Q: What are the target and the starting design?

A: The target is a bacterial Cupin 2 conserved barrel domain-containing protein, possibly just one domain of it, and the binder is a nanobody. Both are numbered sequentially, without an antibody numbering scheme.

Target: MREQKENMPVAMEQPGFKLLSPGAWGGMVVEYCECTERIDLGPMMEGLPDDKCPCPHWGYMLKGALHLQYADGTEEVIKDGDLYYMPEGHTGWFEPRSAMIIFSPEAEQKVVAEHIAKKMQG

Starting design: EVQLVESGGGLVQPGGSLRLSCTTSTSIRYFGLLGWYRQAPGKQRELVASIFLYYVPFYADSMKGRFTISRDNARNTVFLEMNNLTTEDTAVYYCNAKRGFFKPGRPSYWGQGTQVTVSS

Predicted structure:
């Protein structure tokens, strides 16, 4: 199975940020993420263990950069042209004009998404 | 101003089904979390179902397998399909929308509610 960017469902769109996803393919949640301005992930991560995402991600950085902080204090920058593995325990921020492709295990991503959604309801 | 309008409530017999709709005055794609809550007489408002982003539904335990939340971005509408209803499901049902999960103090919007009554 395959999909063109322009045919992917819009999962969320806000000024300066867009997330596209057809859902899960073969047990992995597939996402295309892009932004035009700096986007801080901290507010979304608040309330998870150590205020960090416990779901690992794999993918490719199409343009720009993502700055990561891990629960153990290590830091990483994923920049355009990088294939990446983002282990659990991360938060961070996107530079302006960034885009990336993200693959996440469906079961782990669903648990994280449900937790975030539950917190956001209050 | 964002306005949410619920519809589809009414009187139904036990074991019956209803489909609730909530239409927004703005594009629903800008809401990261959409949901349905209910409040029975003398009880606190409780979550029934929510949908995070486009694709991650969440259900309160007592609704699992009976209720389905979905969204239609083209019609700016979120739905709640309720099946196998019991008298315990009698309540006013409210639509809720939350904007902007990347900003502190996310605005939250509520509809005025639609009555669901399950009675013989």
């Amino acid at each position: 199975m395959r999909e063109q960017k322009e045919n992917m469902p819009v999962a969320m769109e806000q000024p300066g940020f867009k997330l596209l996803s057809p859902g899960a393919w073969g047990g992995m949640v597939v996402e295309y993420c892009e932004c035009t301005e700096r986007i801080d992930l901290g507010p979304m991560m608040e309330g998870l263990p150590d205020d960090k995402c416990p779901c690992p991600h794999w993918g490719y950085m199409l343009k720009g950069a993502l700055h990561l902080q891990y629960a153990d204090g290590t830091e990483e920058v994923i920049k355009d042209g990088d294939l990446y593995y983002m282990p659990e325990g991360h938060t961070g921020w996107f530079e302006p004009r960034s885009a990336m492709i993200i693959f996440s295990p469906e079961a782990e991503q669903k648990v994280v998404a449900e937790h975030i959604a539950k917190k956001m309801q209050g | 101003e964002v306005q949410l309008v619920e519809s589809g409530g009414g009187l139904v017999q036990p074991g019956g089904s209803l489909r609730l709709s909530c239409t927004t005055s703005t594009s629903i794609r800008y809401f990261g979390l959409l949901g349905w809550y209910r409040q029975a007489p003398g009880k606190q408002r409780e979550l029934v179902a929510s949908i995070f982003l486009y694709y991650v539904p969440f259900y309160a335990d007592s609704m699992k397998g009976r209720f389905t939340i979905s969204r239609d971005n083209a019609r700016n509408t979120v739905f709640l399909e309720m099946n196998n209803l019991t008298t315990e499901d009698t309540a006013v049902y409210y639509c809720n929308a939350k904007r902007g999960f990347f900003k502190p103090g996310r605005p939250s919007y509520w509809g005025q509610g639609t009555q669901v009554t399950v009675s013989s």

All structures and outcomes here are computed rather than measured, so real binding may differ.

Q: How does the nanobody sit?

A: In CDR1, R29 forms a salt bridge and a backbone hydrogen bond with target E13. CDR2 spans the target's A11 strand and the helix carrying A113 and A117. In CDR3, F101 and F102 lie on a hydrophobic patch around target M12 and M44. Each swap changes a binder residue, and each variant is compared with the parent sequence, the best design up to that point.

Q: I'm tempted to drop R29K with G100N from the panel. Would that mean missing a better binder?

A: No, predicted binding declines. In CDR1, lysine keeps the charge that pairs with target E13 but has less reach. In CDR3, asparagine replaces a flexible glycine that grazes target Q14. The variant cannot be placed reliably, so neither swap can be singled out.

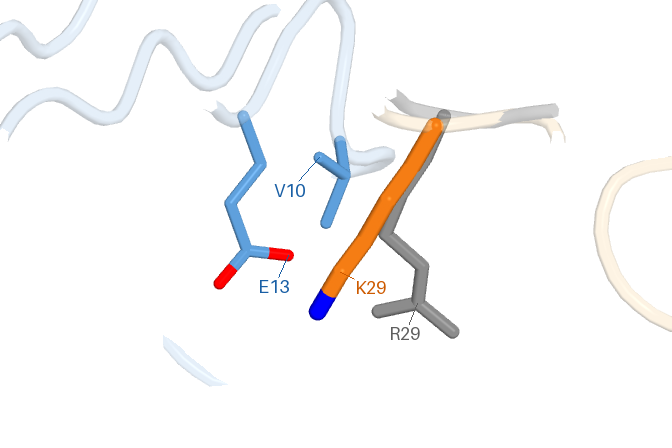
R29K near target V10 and E13, overlaid on the parent's pose, with the old side chain gray, the new one orange and target residues blue. Only one of the repeated predictions is pictured each time, with dashes for its possible hydrogen bonds; the text follows the consensus of the predictions, so the two can differ.

Q: Evaluate F52L with F101M: better binder, worse binder, or equivalent?

A: Worse, as modelled. F52 in CDR2 covers target A113, I116, A117 and M120, while F101 meets M12, M44 and M120. Both replacements are hydrophobic but lack a ring. No dependable pose emerges to show which matters.

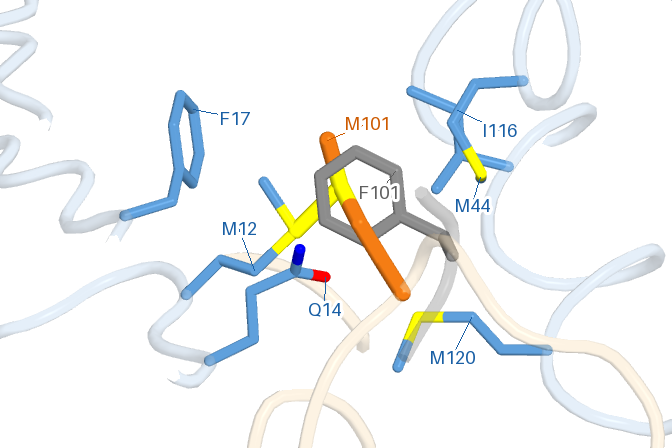
F101M among target M12, Q14, F17, M44, I116 and M120.

Q: Is the R29L, F101V variant a poorer binder than the parent sequence?

A: Yes, it is predicted to be poorer. Leucine cannot form a salt bridge with target E13, and valine may be too short for the methionine patch. Both are guesses, since the variant's placement is uncertain.

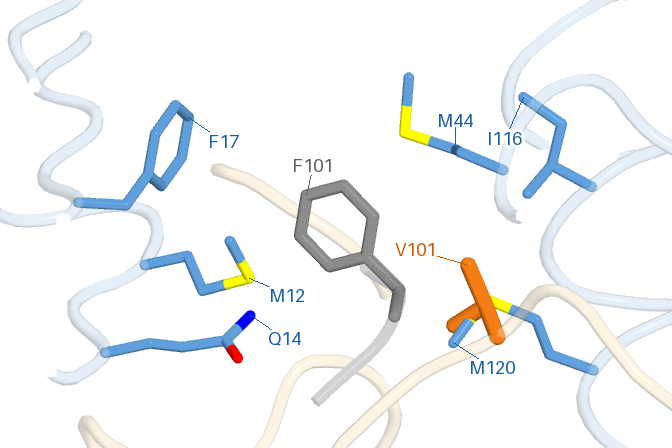
F101V overlaid on the parent's pose, near target M12, M44 and M120.

Q: Would dropping Y30S with R106P mean missing a better binder?

A: Yes, keep it; it is expected to bind better. Y30 in CDR1 rested on target E13, and R106 in CDR3 hydrogen-bonded to the M120 backbone. Neither replacement holds a steady contact, but binder Y54 gains a hydrogen bond to target E31, and V56 reaches K110. The benefit may be indirect, through loop shape. Both swaps carry forward.

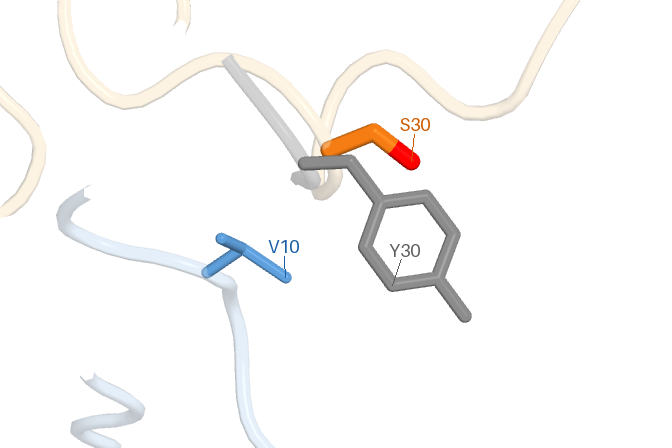
Y30S near target V10, with the old binder overlaid on the new pose.

Q: How does Y54F with F101L rate: better, worse, or equivalent?

A: Worse, by prediction. Phenylalanine removes the CDR2 hydroxyl that bonds to target E31. Leucine shrinks a side chain now touching target M12, P43, M44, I116, K119 and M120. Without a trustworthy pose, the cause stays open.

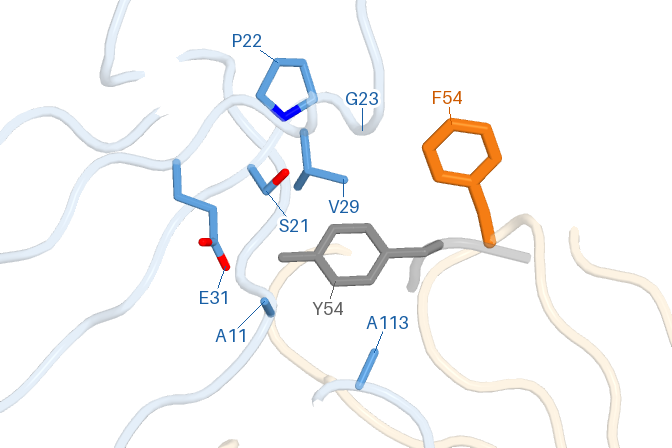
Y54F overlaid on the parent's pose, near target S21, V29 and E31.

Q: Is R29S with F101I poorer than the parent sequence?

A: No, it is modelled as a better binder, and both swaps stay. R29 had come to only skim target V10, whereas serine makes a backbone hydrogen bond with E13. I101 touches less than the ring did, settling against target M12 and F17. Binder Y55 also gains hydrogen bonds to target E31 and Q109. Isoleucine's shape may suit the patch, but every replacement at 101 has come with another swap.

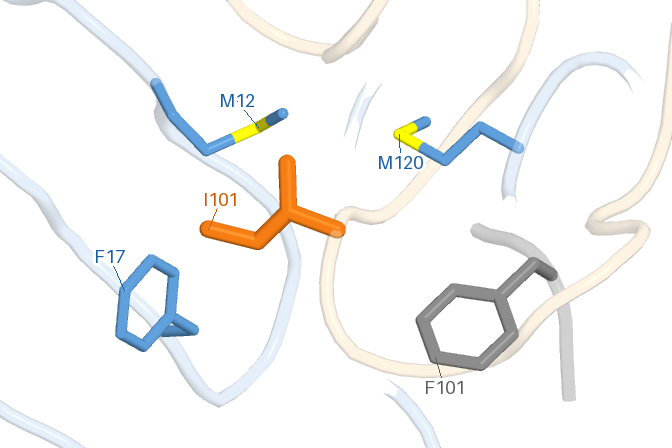
F101I beside target M12, F17 and M120, with the old binder overlaid on the new pose.

Q: Would I miss a better binder by dropping F31I with P104R?

A: No, predicted binding falls sharply. F31 in CDR1 hardly reaches target M12, while P104 in CDR3 nestles against P43, M44 and K119. Arginine would loosen the loop and bring positive charge near that lysine, a plausible cost, though the model finds no clear placement.

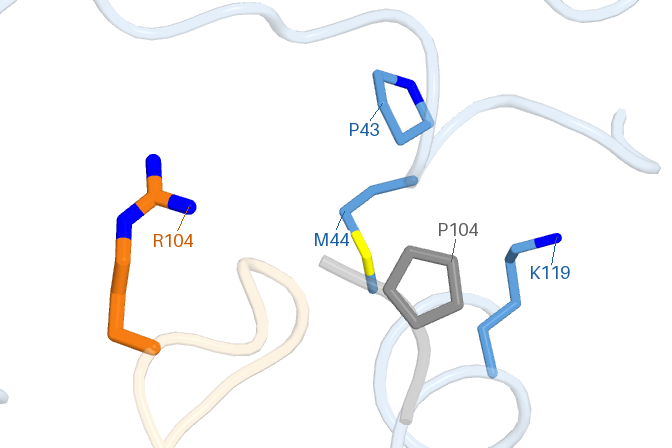
P104R overlaid on the parent's pose, near target P43, M44 and K119.

Q: Evaluate G32A with F58L: better, worse, or equivalent?

A: About equivalent in the prediction, so the parent sequence stands. Alanine in CDR1 turns glancing contact with target M12 and M120 into packing. Leucine in CDR2 lies on target E114 and A117, where the ring only brushed Q121. However, binder Y54 loses target V29 and E31 while gaining a hydrogen bond to the G23 backbone, so the changes may cancel.

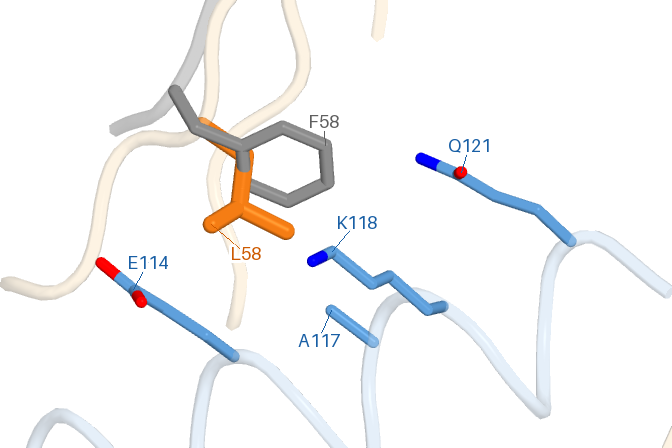
F58L near target E114, A117, K118 and Q121.

Q: Is L33I with Y55F a poorer binder?

A: Yes, a far poorer one is predicted, with no reliable pose. L33 in CDR1 fits against target A117, M120 and Q121, and isoleucine's earlier branch might disturb that fit. Phenylalanine cannot make Y55's hydrogen bonds to target E31 and Q109. Either could contribute.

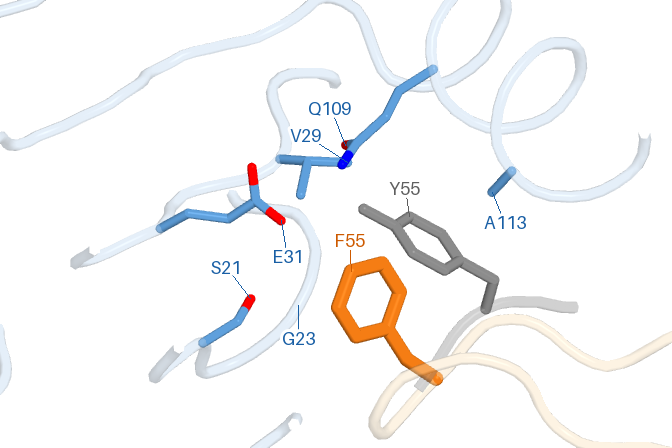
Y55F near target E31, Q109 and A113.

Q: Suppose I drop K98L with P106Y. Am I missing a better binder?

A: No, modelled binding declines. Leucine at 98 in CDR3 keeps target M120 but loses Q121, while tyrosine at 106 adds K119 to proline's contact with M120. Elsewhere, binder Y37 replaces S50 in bonding to target Q121, and F52 loses A117. These mixed changes do not clearly explain the decline.

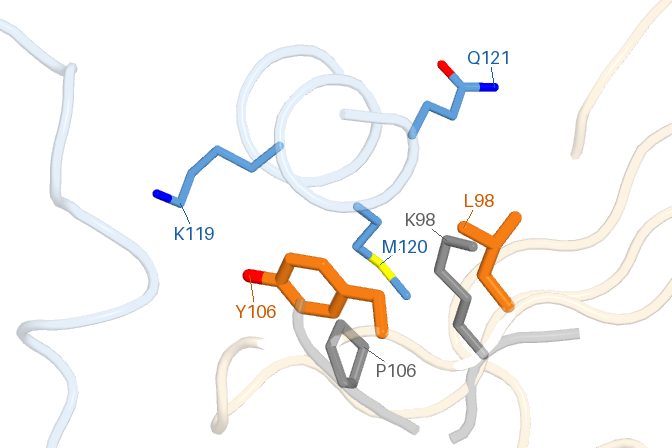
K98L and P106Y beside target K119, M120 and Q121.

Q: Is F31W with G105Y better, worse, or equivalent?

A: Better, as computed, and both swaps are kept. Tryptophan stays peripheral, grazing target A11 instead of M12. Tyrosine in CDR3 trades glycine's backbone hydrogen bond with target K119 for contact with M120, and a ring against methionine is generally favorable. Binder S30 takes over the E13 backbone bond from S29, and framework Y37 bonds to target G122. Credit cannot be divided between the swaps.

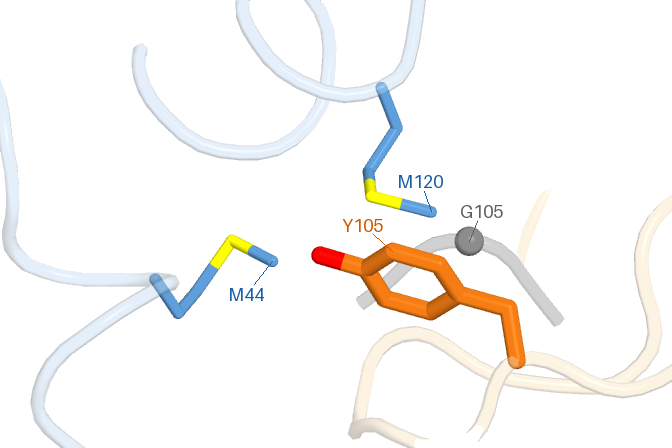
G105Y near target M44 and M120, with the old binder overlaid on the new pose.

Q: Is Y54E with Y55I poorer than the parent sequence?

A: No, it is predicted to be about equivalent, and it is not adopted. Y54 lay across target A11, S21, G23 and V29 and bonded to S21 and E31; glutamate keeps no steady contact. Y55 had only skimmed target V29, whereas isoleucine leans on K110 and A113, and binder S50 and V56 also gain contacts on that helix. These may compensate, so neither tyrosine looks indispensable.

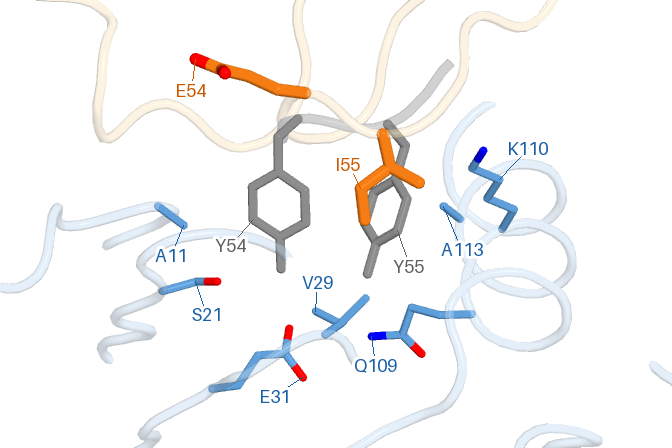
Y54E and Y55I near target A11, S21, V29, E31, K110 and A113.

Q: I'm tempted to drop S30N with F102I. Would I miss a better binder?

A: No, expected binding is much weaker. Asparagine loses serine's contact with target V10 and its backbone bond with E13. Isoleucine keeps target Q14, F17 and I39 and adds M44, but loses M12 and L41, suggesting it fills the pocket less well. Binder Y37 also lets go of target G122.

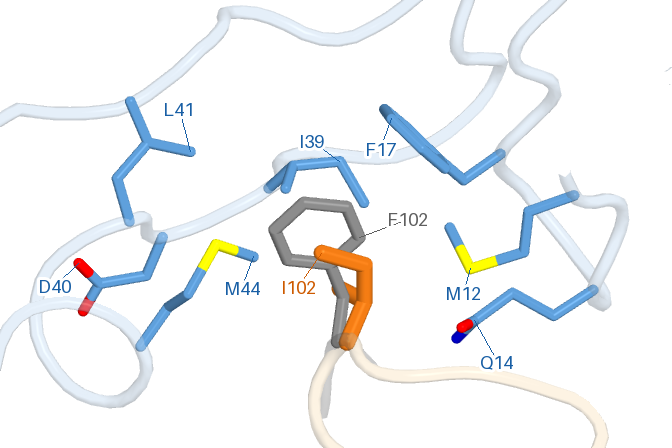
F102I among target M12, Q14, F17, I39, L41 and M44.

Q: Evaluate L53M with F58L: better, worse, or equivalent?

A: Better, according to the model, and both carry forward. Methionine in CDR2 touches the same target A11, M12 and L19 as leucine did. L58 keeps target K118 but gives up A117, and binder F102 gains M44. Flexible methionine may fit more comfortably, but the contacts explain little, and F58L's earlier neutral result involved a different parent and partner.

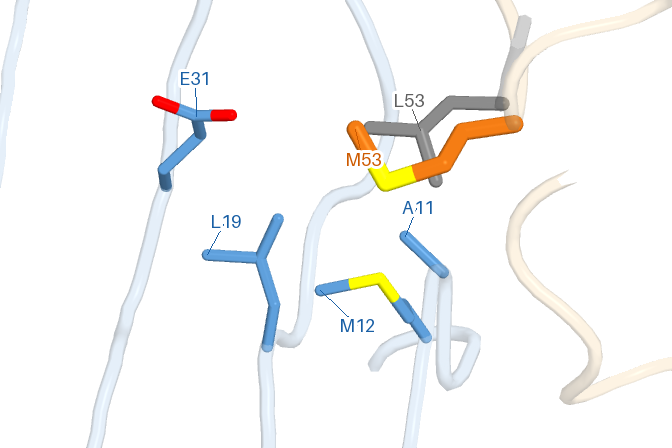
L53M near target A11, M12, L19 and E31.

Q: Is M53I with I101R a poorer binder?

A: Yes, far poorer in the prediction, and its placement is unresolved. Isoleucine puts a stiffer, branched side chain against target A11, M12 and L19. Arginine brings charge where I101 sits among target M12, M44, I116 and M120. Burying that charge is probably costly, though it is not tested alone.

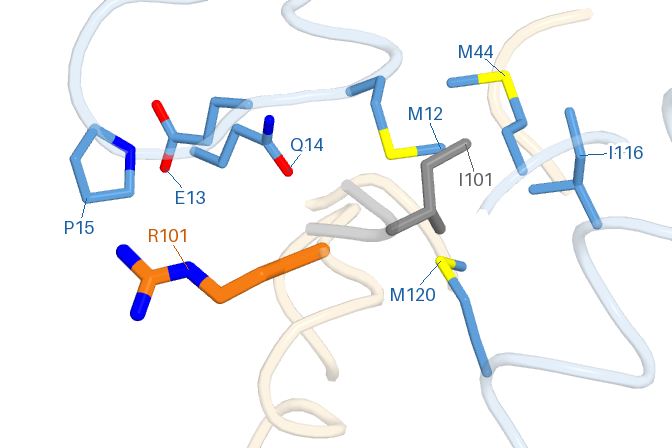
I101R near target M12, Q14, M44, I116 and M120.

Q: Would leaving out L58M with G100N mean missing a better binder?

A: No, computed binding declines. Methionine moves from target K118 to E114 and A117, and asparagine hydrogen-bonds to Q14, which glycine only grazed. Meanwhile the E13 backbone bond shifts from binder S30 to S29, and Y37 loses its bond to target G122. Both G100N variants fare worse, hinting that the loop prefers glycine.

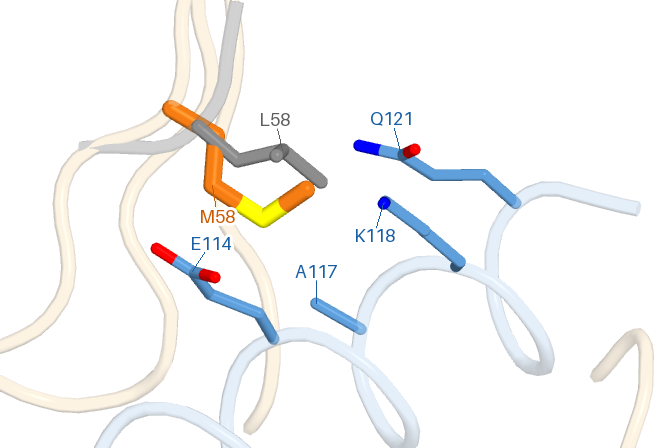
L58M near target E114, A117, K118 and Q121.

Q: And G32A with Y105K: better, worse, or equivalent?

A: Much worse, as modelled. Alanine again presses on target M12 and M120, but lysine loses tyrosine's hold on M120. The pose shifts, the E13 bond moves from binder S30 to S29, and Y37 loses its G122 bond. G32A appeared in a neutral pair earlier, which points toward Y105K, although the background differs.

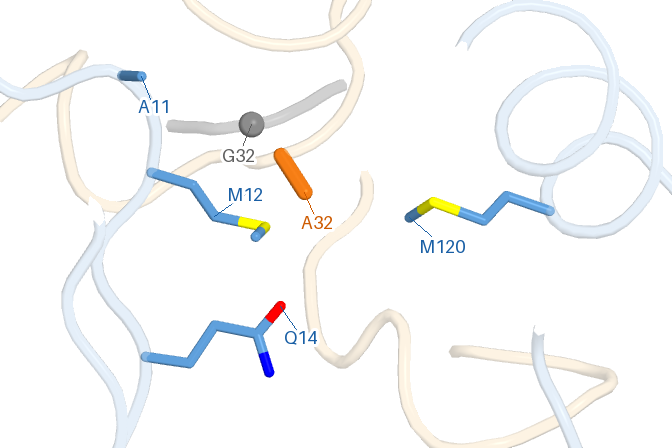
G32A near target A11, M12, Q14 and M120.

Q: Which design is best overall?

A: The one carrying R29S, Y30S, F31W, L53M, F58L, F101I, G105Y and R106P. It is predicted to bind far better than the start, with a confidently modelled interface.

Final design: EVQLVESGGGLVQPGGSLRLSCTTSTSISSWGLLGWYRQAPGKQRELVASIFMYYVPLYADSMKGRFTISRDNARNTVFLEMNNLTTEDTAVYYCNAKRGIFKPYPPSYWGQGTQVTVSS

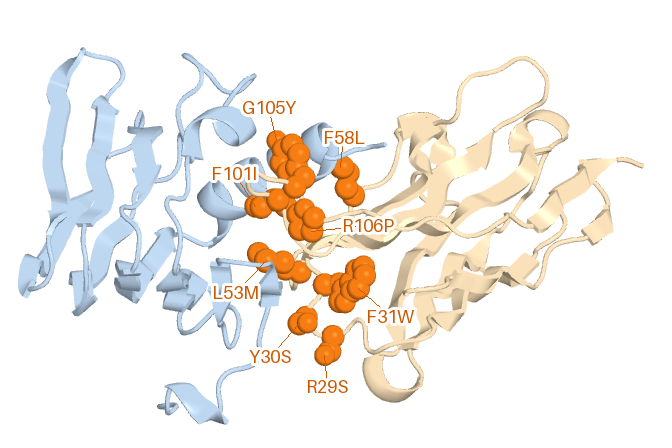
The whole final complex, with the target pale blue, the binder pale orange and side chains that differ from the start as orange spheres.

Q: What does this target want from a binder?

A: The predictions favor hydrophobic side chains around its methionines, though paired swaps make each preference tentative. Binder I101 and aromatic F102 fill the patch formed by target M12, F17, I39 and M44, and M53 covers A11, M12 and L19. L33 and F52 lie along the target's A113 to M120 helix, with Y105 against M120 and L58 against K118.

The favored polar contacts mostly involve backbone: a small serine at binder 30 with target E13, binder 101 and 102 with Q14, K98 with M120, and Y37 with G122. The starting salt bridge appears dispensable, and binder 54 and 55 can change together at little predicted cost.

The predictions argue against positive charge at binder 101, 104 or 105, a smaller side chain at 102, and asparagine at 30 or 100. They also warn against assuming that a conservative swap is safe, or that an extra contact improves the whole interface.